Interviewer: An arginine stands out from a helix at this site on KhpA, a bacterial RNA-binding protein. The binder is an antibody Fv.

The target sequence: MREFLEFVVRQLVDSPDEAIITEIPSGKTIIFRLQLRQSDIGRVIGRNGQTIQAIRALLSSSASRHGQRAALEIVE

The starting design: VH: EVQLVQSGAEVKKPGASVKVSCKASGYIFSDYVFHWVRQAPGQGLEWIGGIIAGLDTTFYRRKFQGRVTMTADTSTSTVYMELSSLRSEDTAVYYCARATLDNPAYGYWGQGTLVTVSS VL: DVQVTQSPSSLSASVGDRVTITCRSSESVDDPDVFSYLSWYLHKPGKAPQLLIYEISNRASGVPDRFSGSGSGTDFTLTISSLQPEDFATYYCQQSSIAHATFGQGTKVEIK

Predicted structure:
């Protein structure tokens, strides 16, 4: 799950070497922290949030197969 | 009509934490984005971060990462910002504001909460 | 990081004057791969900020037509065609996305 998220994010941004993805387990919740260059945040979010909603849908679907909840934390 | 009502003023000592609430007058839909903005005395507006309440998705300015936590309770239509390890330079009026995923301008603002950090 | 710079930092004007405030952002809002937005806010002491203009030139609901916004790319302008007594305030431009925002330093408009 983290590896897939990392791959997708690195394809969306201009500065993939500054994109840091961290998986933080917290009980039944997995927090995915995305540290991005400030100018790249919009590329991950997408028009009207369409891109981040798609990413969230995939993370949520994958987490629920293992009885877990995914949370996303974006840091510039 | 959308109203955002914030919790009352707080006085804190350095090193403490503060948790400010922001209650919306209606249901919190998944496309709502709530933001927190502060203004220190004599300074301009400073964005702290935000939350898409329905997506468990938060965004923090790096300056505040590690000290700030934003949460939402959709059952009470309330969002929260907690700021820890307070310093005197954290003295400010803290505002919540609401946008949506398709309109990111901050169309609705809370009345503000004064947080004073003094020894 | 996105930097947003307003000019001037302050100005003095009389009722009826035409006032122009400029805003420059270090990132273009015209980049098709970046979904960022330019907005203007009014802020008076003791009050919450108020949205004036969104998406460069659209007036928010209830905002008088003496307020207009223009610009593209990195350069933007807020114009007040005929300053009224209630317009003495600090004005902020903001470049934002859904998940990020940077405010300009503010422009204080004072009565002469």
């Amino acid at each position: 799950m983290r590896e897939f998220l990392e791959f997708v994010v690195r394809q969306l941004v201009d500065s993939p070497d500054e994109a840091i993805i961290t998986e933080i387990p917290s009980g039944k919740t997995i927090i995915f922290r995305l540290q991005l260059r400030q100018s790249d945040i919009g590329r991950v979010i997408g028009r009207n949030g369409q891109t981040i909603q798609a990413i969230r849908a995939l993370l949520s679907s994958s987490a629920s197969r293992h009885g877990q909840r995914a949370a996303l934390e974006i840091v510039e | 009509e959308v109203q955002l009502v914030q919790s009352g003023a707080e006085v804190k000592k350095p090193g403490a934490s503060v948790k400010v609430s922001c209650k919306a007058s209606g249901y919190i839909f998944s496309d709502y984005v709530f933001h927190w903005v502060r203004q220190a005395p004599g300074q301009g507006l400073e964005w702290i971060g935000g939350i898409i309440a329905g997506l468990d998705t938060t965004f923090y300015r790096r300056k505040f990462q590690g000290r700030v936590t934003m949460t939402a309770d959709t059952s009470t239509s309330t969002v929260y910002m907690e700021l820890s390890s307070l310093r005197s330079e954290d003295t400010a009026v803290y505002y919540c504001a609401r946008a949506t995923l398709d309109n990111p301008a901050y169309g609705y603002w809370g009345q503000g909460t004064l947080v004073t950090v003094s020894s | 990081d996105v930097q947003v710079t307003q000019s001037p930092s302050s100005l003095s004007a009389s009722v009826g004057d035409r006032v122009t405030i400029t805003c420059r952002s270090s990132e273009s809002v015209d980049d098709p791969d970046v979904f960022s937005y330019l907005s203007w806010y009014l802020h008076k002491p003791g009050k919450a900020p108020q949205l004036l203009i969104y998406e460069i030139s659209n007036r928010a609901s209830g905002v008088p037509d003496r307020f207009s916004g223009s610009g593209s790319g990195t350069d933007f302008t807020l114009t007040i065609s005929s300053l009224q007594p209630e317009d003495f305030a600090t004005y902020y431009c903001q470049q934002s996305s859904i998940a990020h925002a940077t405010f300009g330093q503010g422009t204080k408009v004072e009565i002469k």

How do they meet?

Designer: That arginine is R43, which forms a salt bridge with L:D31. H: and L: mark the binder's heavy and light chains, and unprefixed residues are the target's. Numbering is sequential along each chain, not by an antibody scheme. CDR-H2 and the adjoining framework pair backbone to backbone with the target strand around L72 and I74, while the light chain covers the stretch from Q38 to N48. Every structure and binding outcome here comes from computation, not experiment.

Interviewer: Is L:D33->E / L:A99->N tolerated without loss of affinity?

Designer: No, predicted affinity drops, so we keep the start. There, L:D33 in CDR-L1 grazes R43, and L:A99 in CDR-L3 rests against I45. A larger, polar asparagine may suit that isoleucine poorly, but the variant can't be placed reliably, and either swap could be responsible.

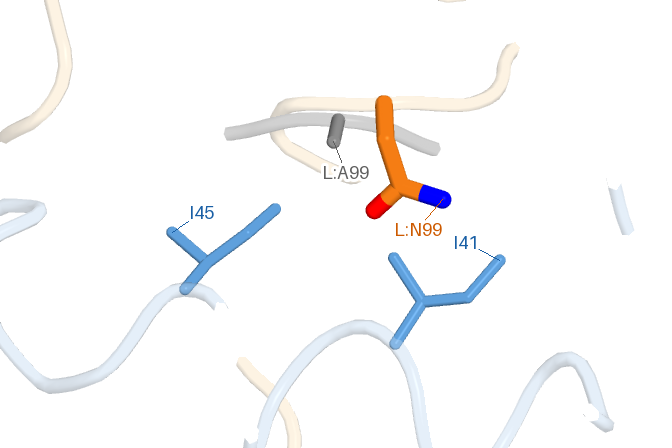
L:A99->N beside target I41 and I45, with the old side chain gray, the new one orange and the target's residues blue. Dashes in these pictures mark polar contacts in a single prediction; the description keeps to bonds found in a majority of the models.

Interviewer: How does H:D56->E / H:L101->S alter the way the binder recognises the target?

Designer: Modelled recognition worsens, and the start stays. H:D56 in CDR-H2 makes a salt bridge with R69, lies against A71 and hydrogen-bonds to L72 through the backbone. H:L101 in CDR-H3 leans on Q53. The swaps lengthen the acid and remove most of the leucine's bulk, but without a dependable structure I can't say which contacts survive.

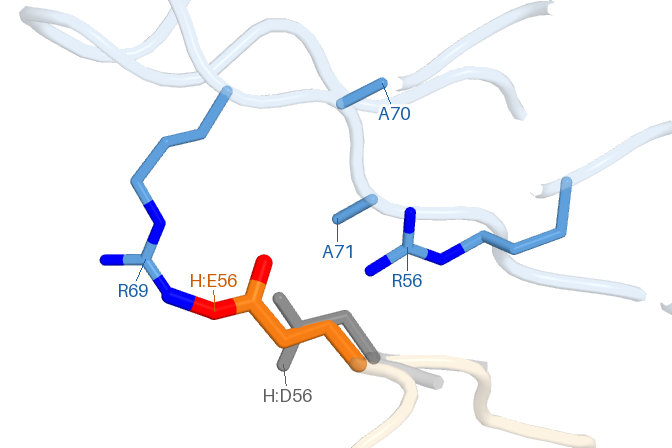
H:D56->E with target R56, R69, A70 and A71.

Interviewer: What happens to binding if we go with H:L101->S / H:G107->A?

Designer: It's predicted to weaken, so neither swap stays. Serine may give up the leucine's contact with Q53. H:G107 has no lasting contact with the target, though replacing a glycine could restrict the shape of CDR-H3. Both are guesses, because this variant's placement is uncertain.

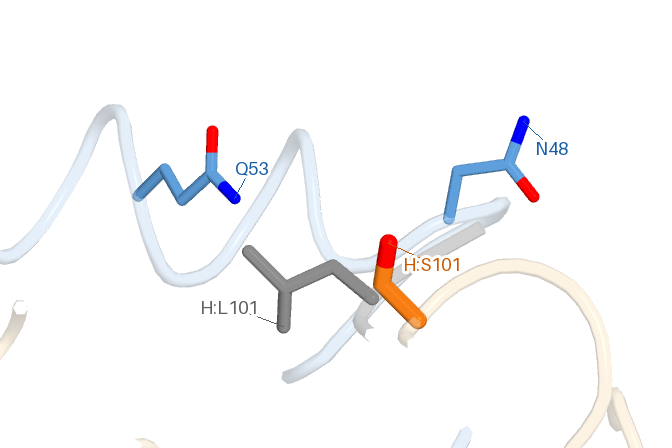
H:L101->S with target N48 and Q53.

Interviewer: Does affinity hold up under L:F35->Y / L:H100->S?

Designer: Yes, and predicted affinity even improves, making this the best design so far. In CDR-L1, tyrosine covers G46 and R47 as phenylalanine does. In CDR-L3, serine keeps the histidine's hydrogen bonds to Q38 and E76 without pressing against Q38. Nearby, L:T102 gains a hydrogen bond to Q38, while L:D1 loses contact with it. The smaller side chain may let that glutamine settle better, but the step doesn't separate the two swaps.

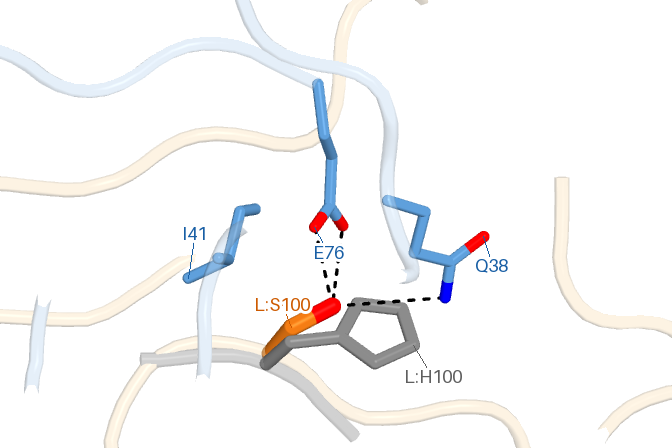
L:H100->S with target Q38, I41 and E76.

Interviewer: How does recognition change with H:F59->M / H:L101->E?

Designer: It's predicted to be far worse, and both are dropped. H:F59 in CDR-H2 sits against I74, while H:L101 now only brushes N48, G49 and Q53. The variant has no trustworthy pose. Flexible methionine may replace the flat ring poorly, and glutamate may bring a charge with no partner.

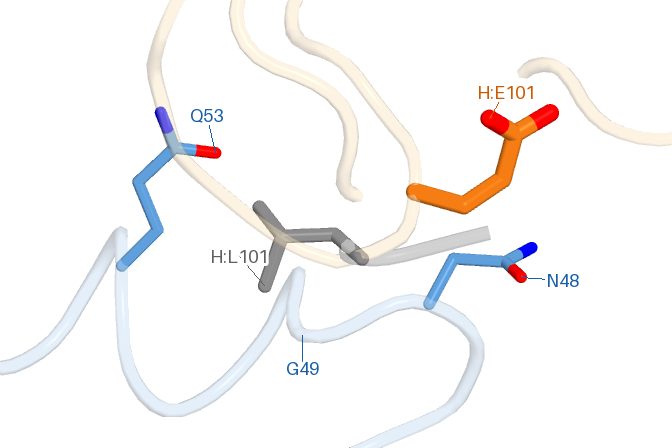
H:L101->E with target N48, G49 and Q53.

Interviewer: What does H:D56->E / H:L101->T do to binding?

Designer: Computed binding gets weaker, so we leave these out. Glutamate keeps the R69 salt bridge and the backbone bond to L72, and adds a bridge to R56, but it loses the packing against A71. Threonine skims the same residues as leucine. Perhaps aspartate's compact fit matters more than an extra charge pair, or perhaps branched threonine disturbs CDR-H3.

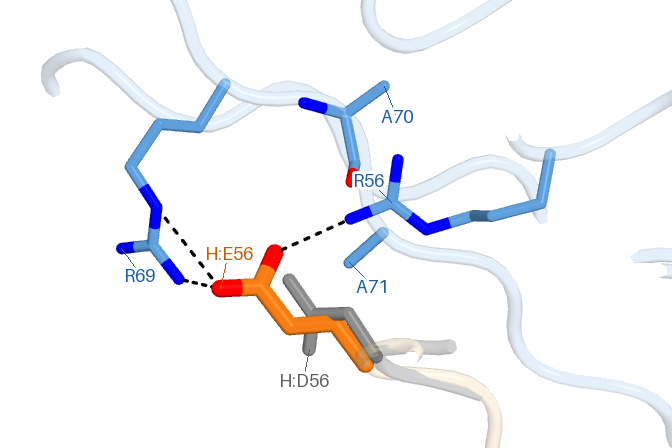
H:D56->E beside target R56, R69, A70 and A71.

Interviewer: Is L:S100->D tolerated?

Designer: No, affinity is expected to fall, and serine stays. Aspartate still hydrogen-bonds to Q38 and lies against Q38 and I41, but the bond to E76 goes. The likely reason is that an acid makes a poor neighbour for a negatively charged glutamate.

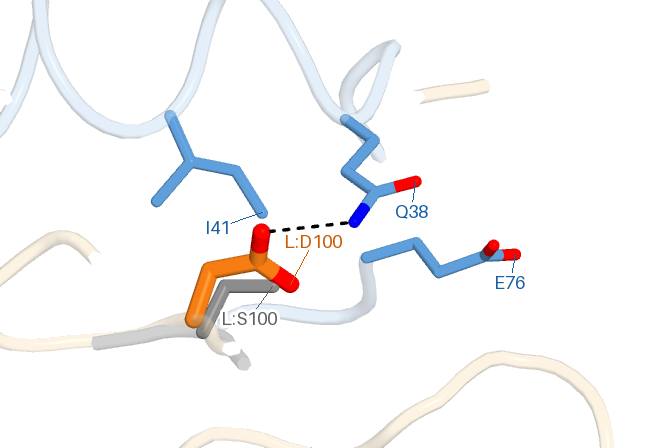
L:S100->D with target Q38, I41 and E76.

Interviewer: How does H:L55->M affect recognition?

Designer: Predicted recognition is about the same, so we retain leucine. Either residue at this CDR-H2 position rests on Q53 and bonds to R56 through its backbone. Methionine adds packing against R56, and H:D56 picks up a salt bridge to that arginine, but those additions bring no clear benefit.

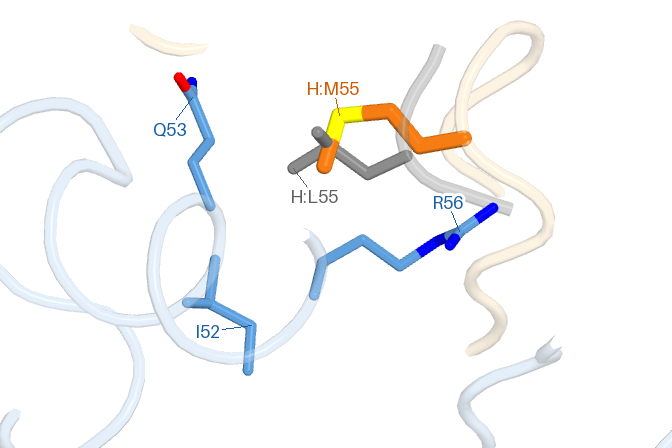
H:L55->M with target I52, Q53 and R56.

Interviewer: What happens if we go with L:V34->R?

Designer: Predicted binding improves, and this becomes the best design so far. The CDR-L1 valine hardly reaches S39, G42 and R43. Arginine forms a salt bridge with D14, hydrogen-bonds to the side chain and backbone of S39, and lies along S39 and R43. L:S100 also gains contact with I41. The longer reach and polar contacts seem to outweigh having a positive charge close to R43.

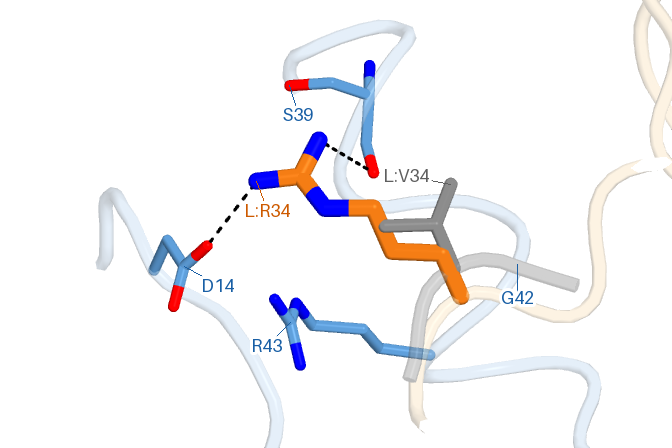
L:V34->R with target D14, S39, G42 and R43.

Interviewer: Can the binder take H:D102->S / L:D33->K without losing affinity?

Designer: No, the predicted loss is large, and the pair is discarded. In the best design so far, L:D33 has a salt bridge with R43. Lysine still touches that arginine but turns attraction into repulsion, right beside the positive L:R34. In CDR-H3, H:D102 and its replacement both just graze N48, and elsewhere H:F59 gains contact with I45. The charge reversal is the likelier cause, although it isn't tested alone.

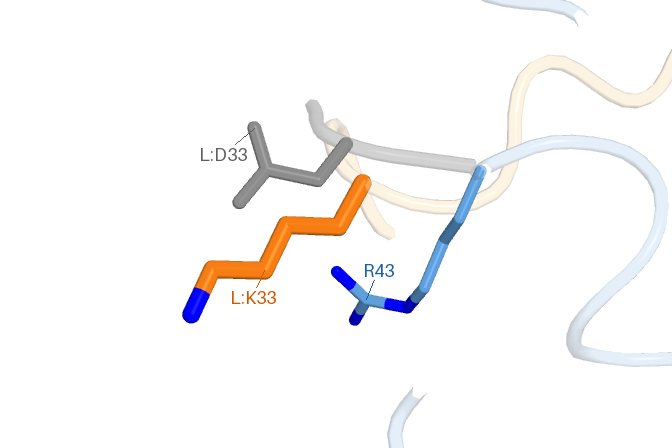
L:D33->K with target R43.

Interviewer: How does H:D56->G / L:S100->D alter recognition?

Designer: It worsens sharply in the prediction, so neither carries forward. Glycine removes the side chain that meets R69 and A71, and may loosen the backbone paired with L72. The light-chain swap, which replaces the serine bonded to Q38 and E76, is already unfavorable alone. The costs may add up, but there is no reliable structure to show it.

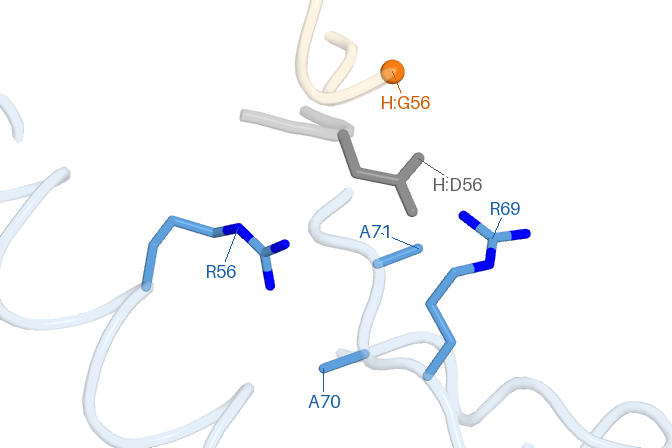
H:D56->G, with the variant laid onto the earlier design's pose, beside target R56, R69, A70 and A71.

Interviewer: What becomes of binding with L:S100->I?

Designer: Nothing much; it's computed to be roughly unchanged, and serine remains. Isoleucine trades the hydrogen bonds for packing against Q38 and E76, and still touches I41. H:F59 gains contact with I41 and I45, and H:R61 bonds to Q38, while L:A99 comes away from I45. Packing apparently makes up for the lost polar bonds.

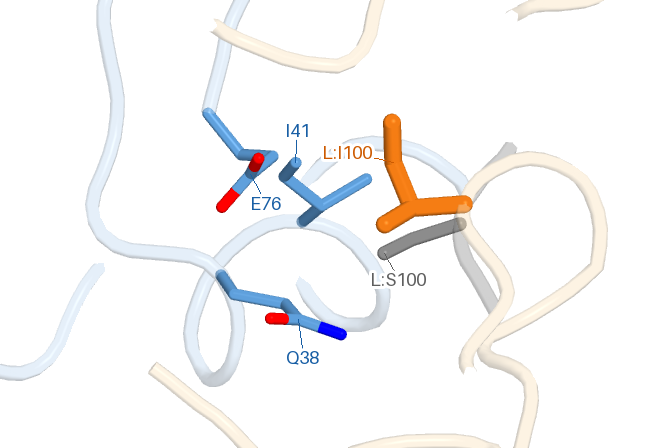
L:S100->I with target Q38, I41 and E76.

Interviewer: Is H:L55->Q / H:G107->R tolerated?

Designer: Yes, with predicted affinity about level, though the swaps aren't adopted. Leucine lies against Q53 and R56 and makes a backbone bond to R56, whereas glutamine only brushes them. H:R107, like the glycine, finds no steady partner. This suggests that neither side chain is decisive, unless their effects cancel.

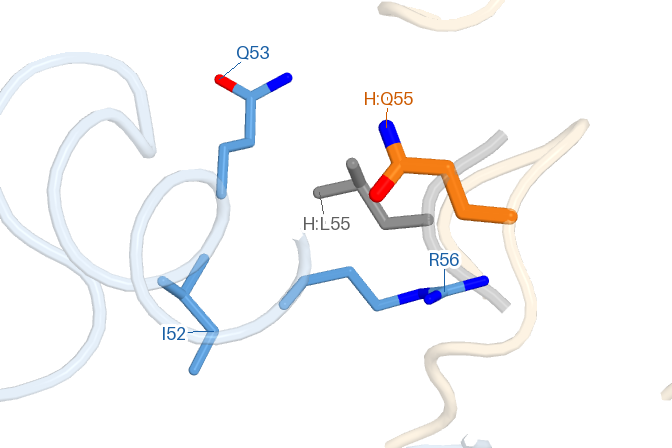
H:L55->Q with target I52, Q53 and R56.

Interviewer: How does recognition respond to H:T57->I / L:A99->G?

Designer: Modelled recognition improves greatly, so this is now the best design so far. In CDR-H2, threonine touches only L72, while isoleucine also reaches I52 and R56 on the helix. Glycine gives up the alanine's packing and just skims I41 and I45, and H:F59 now rests on I45. Isoleucine plausibly fills a hydrophobic gap between strand and helix, and glycine may make room for the phenylalanine. The credit belongs to the pair.

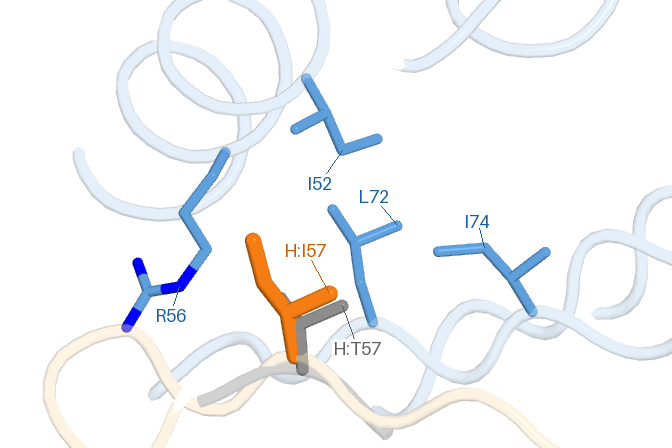
H:T57->I with target I52, R56, L72 and I74.

Interviewer: What happens to binding with H:L101->I?

Designer: It's expected to weaken, so leucine stays. Leucine lightly touches N48, G49 and Q53. Isoleucine settles against N48, but L:I98 loses its own contact with N48, and H:I57 loses I52. Branching close to the backbone may shift the neighbouring loops, so a local gain costs packing elsewhere.

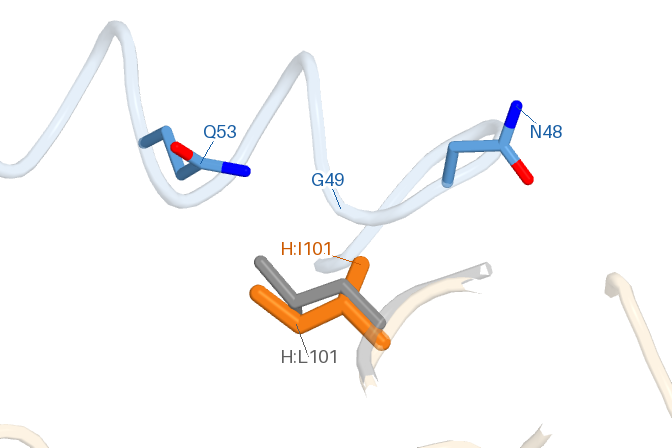
H:L101->I with target N48, G49 and Q53.

Interviewer: Which design ranks highest overall?

Designer: The one carrying H:T57->I / L:V34->R / L:F35->Y / L:A99->G / L:H100->S. Its predicted binding is far better than the start's, and its interface is modelled with confidence. In that model L:R34 still lies against S39 and R43, but its bridge to D14 and hydrogen bonds to S39 are absent, so those are less certain.

Its sequence: VH: EVQLVQSGAEVKKPGASVKVSCKASGYIFSDYVFHWVRQAPGQGLEWIGGIIAGLDITFYRRKFQGRVTMTADTSTSTVYMELSSLRSEDTAVYYCARATLDNPAYGYWGQGTLVTVSS VL: DVQVTQSPSSLSASVGDRVTITCRSSESVDDPDRYSYLSWYLHKPGKAPQLLIYEISNRASGVPDRFSGSGSGTDFTLTISSLQPEDFATYYCQQSSIGSATFGQGTKVEIK

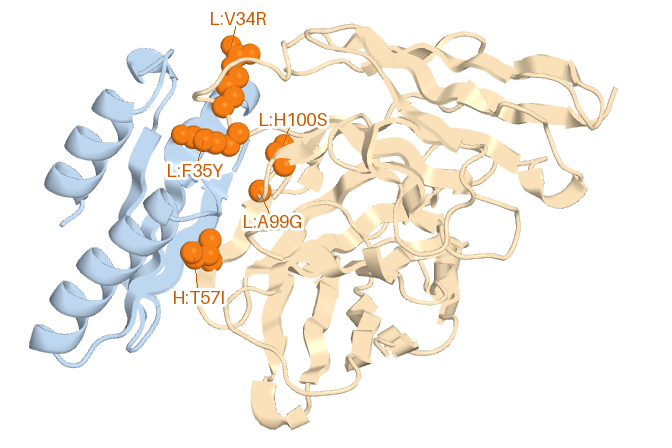
The whole final complex, with the target pale blue, the binder pale orange and the side chains that differ from the start as orange spheres.

Interviewer: So what does this target want from a binder?

Designer: The predictions favor backbone pairing from H:D56, H:T58 and H:Y60 to the target's L72, I74 and E76, with hydrophobic side chains alongside: H:I57 against I52 and L72, and H:F59 against I45 and I74, accompanied by the small L:G99. They favor a short acid at H:D56 facing R56 and R69, and acids at L:D31 and L:D33 near R43. The long, polar L:R34 suits the surface at S39, and the aromatic L:Y35 covers G46 and R47. Near Q38 and E76, L:S100 and an uncharged isoleucine do about equally well, and H:L55 also accepts substitutes.

They disfavor an acid facing E76 and, on the evidence of paired swaps, a positive charge in place of L:D33 or the replacement of H:D56 or H:F59. They also favor leaving H:L101 alone: its contacts are light, yet every variant that changes it ranks lower.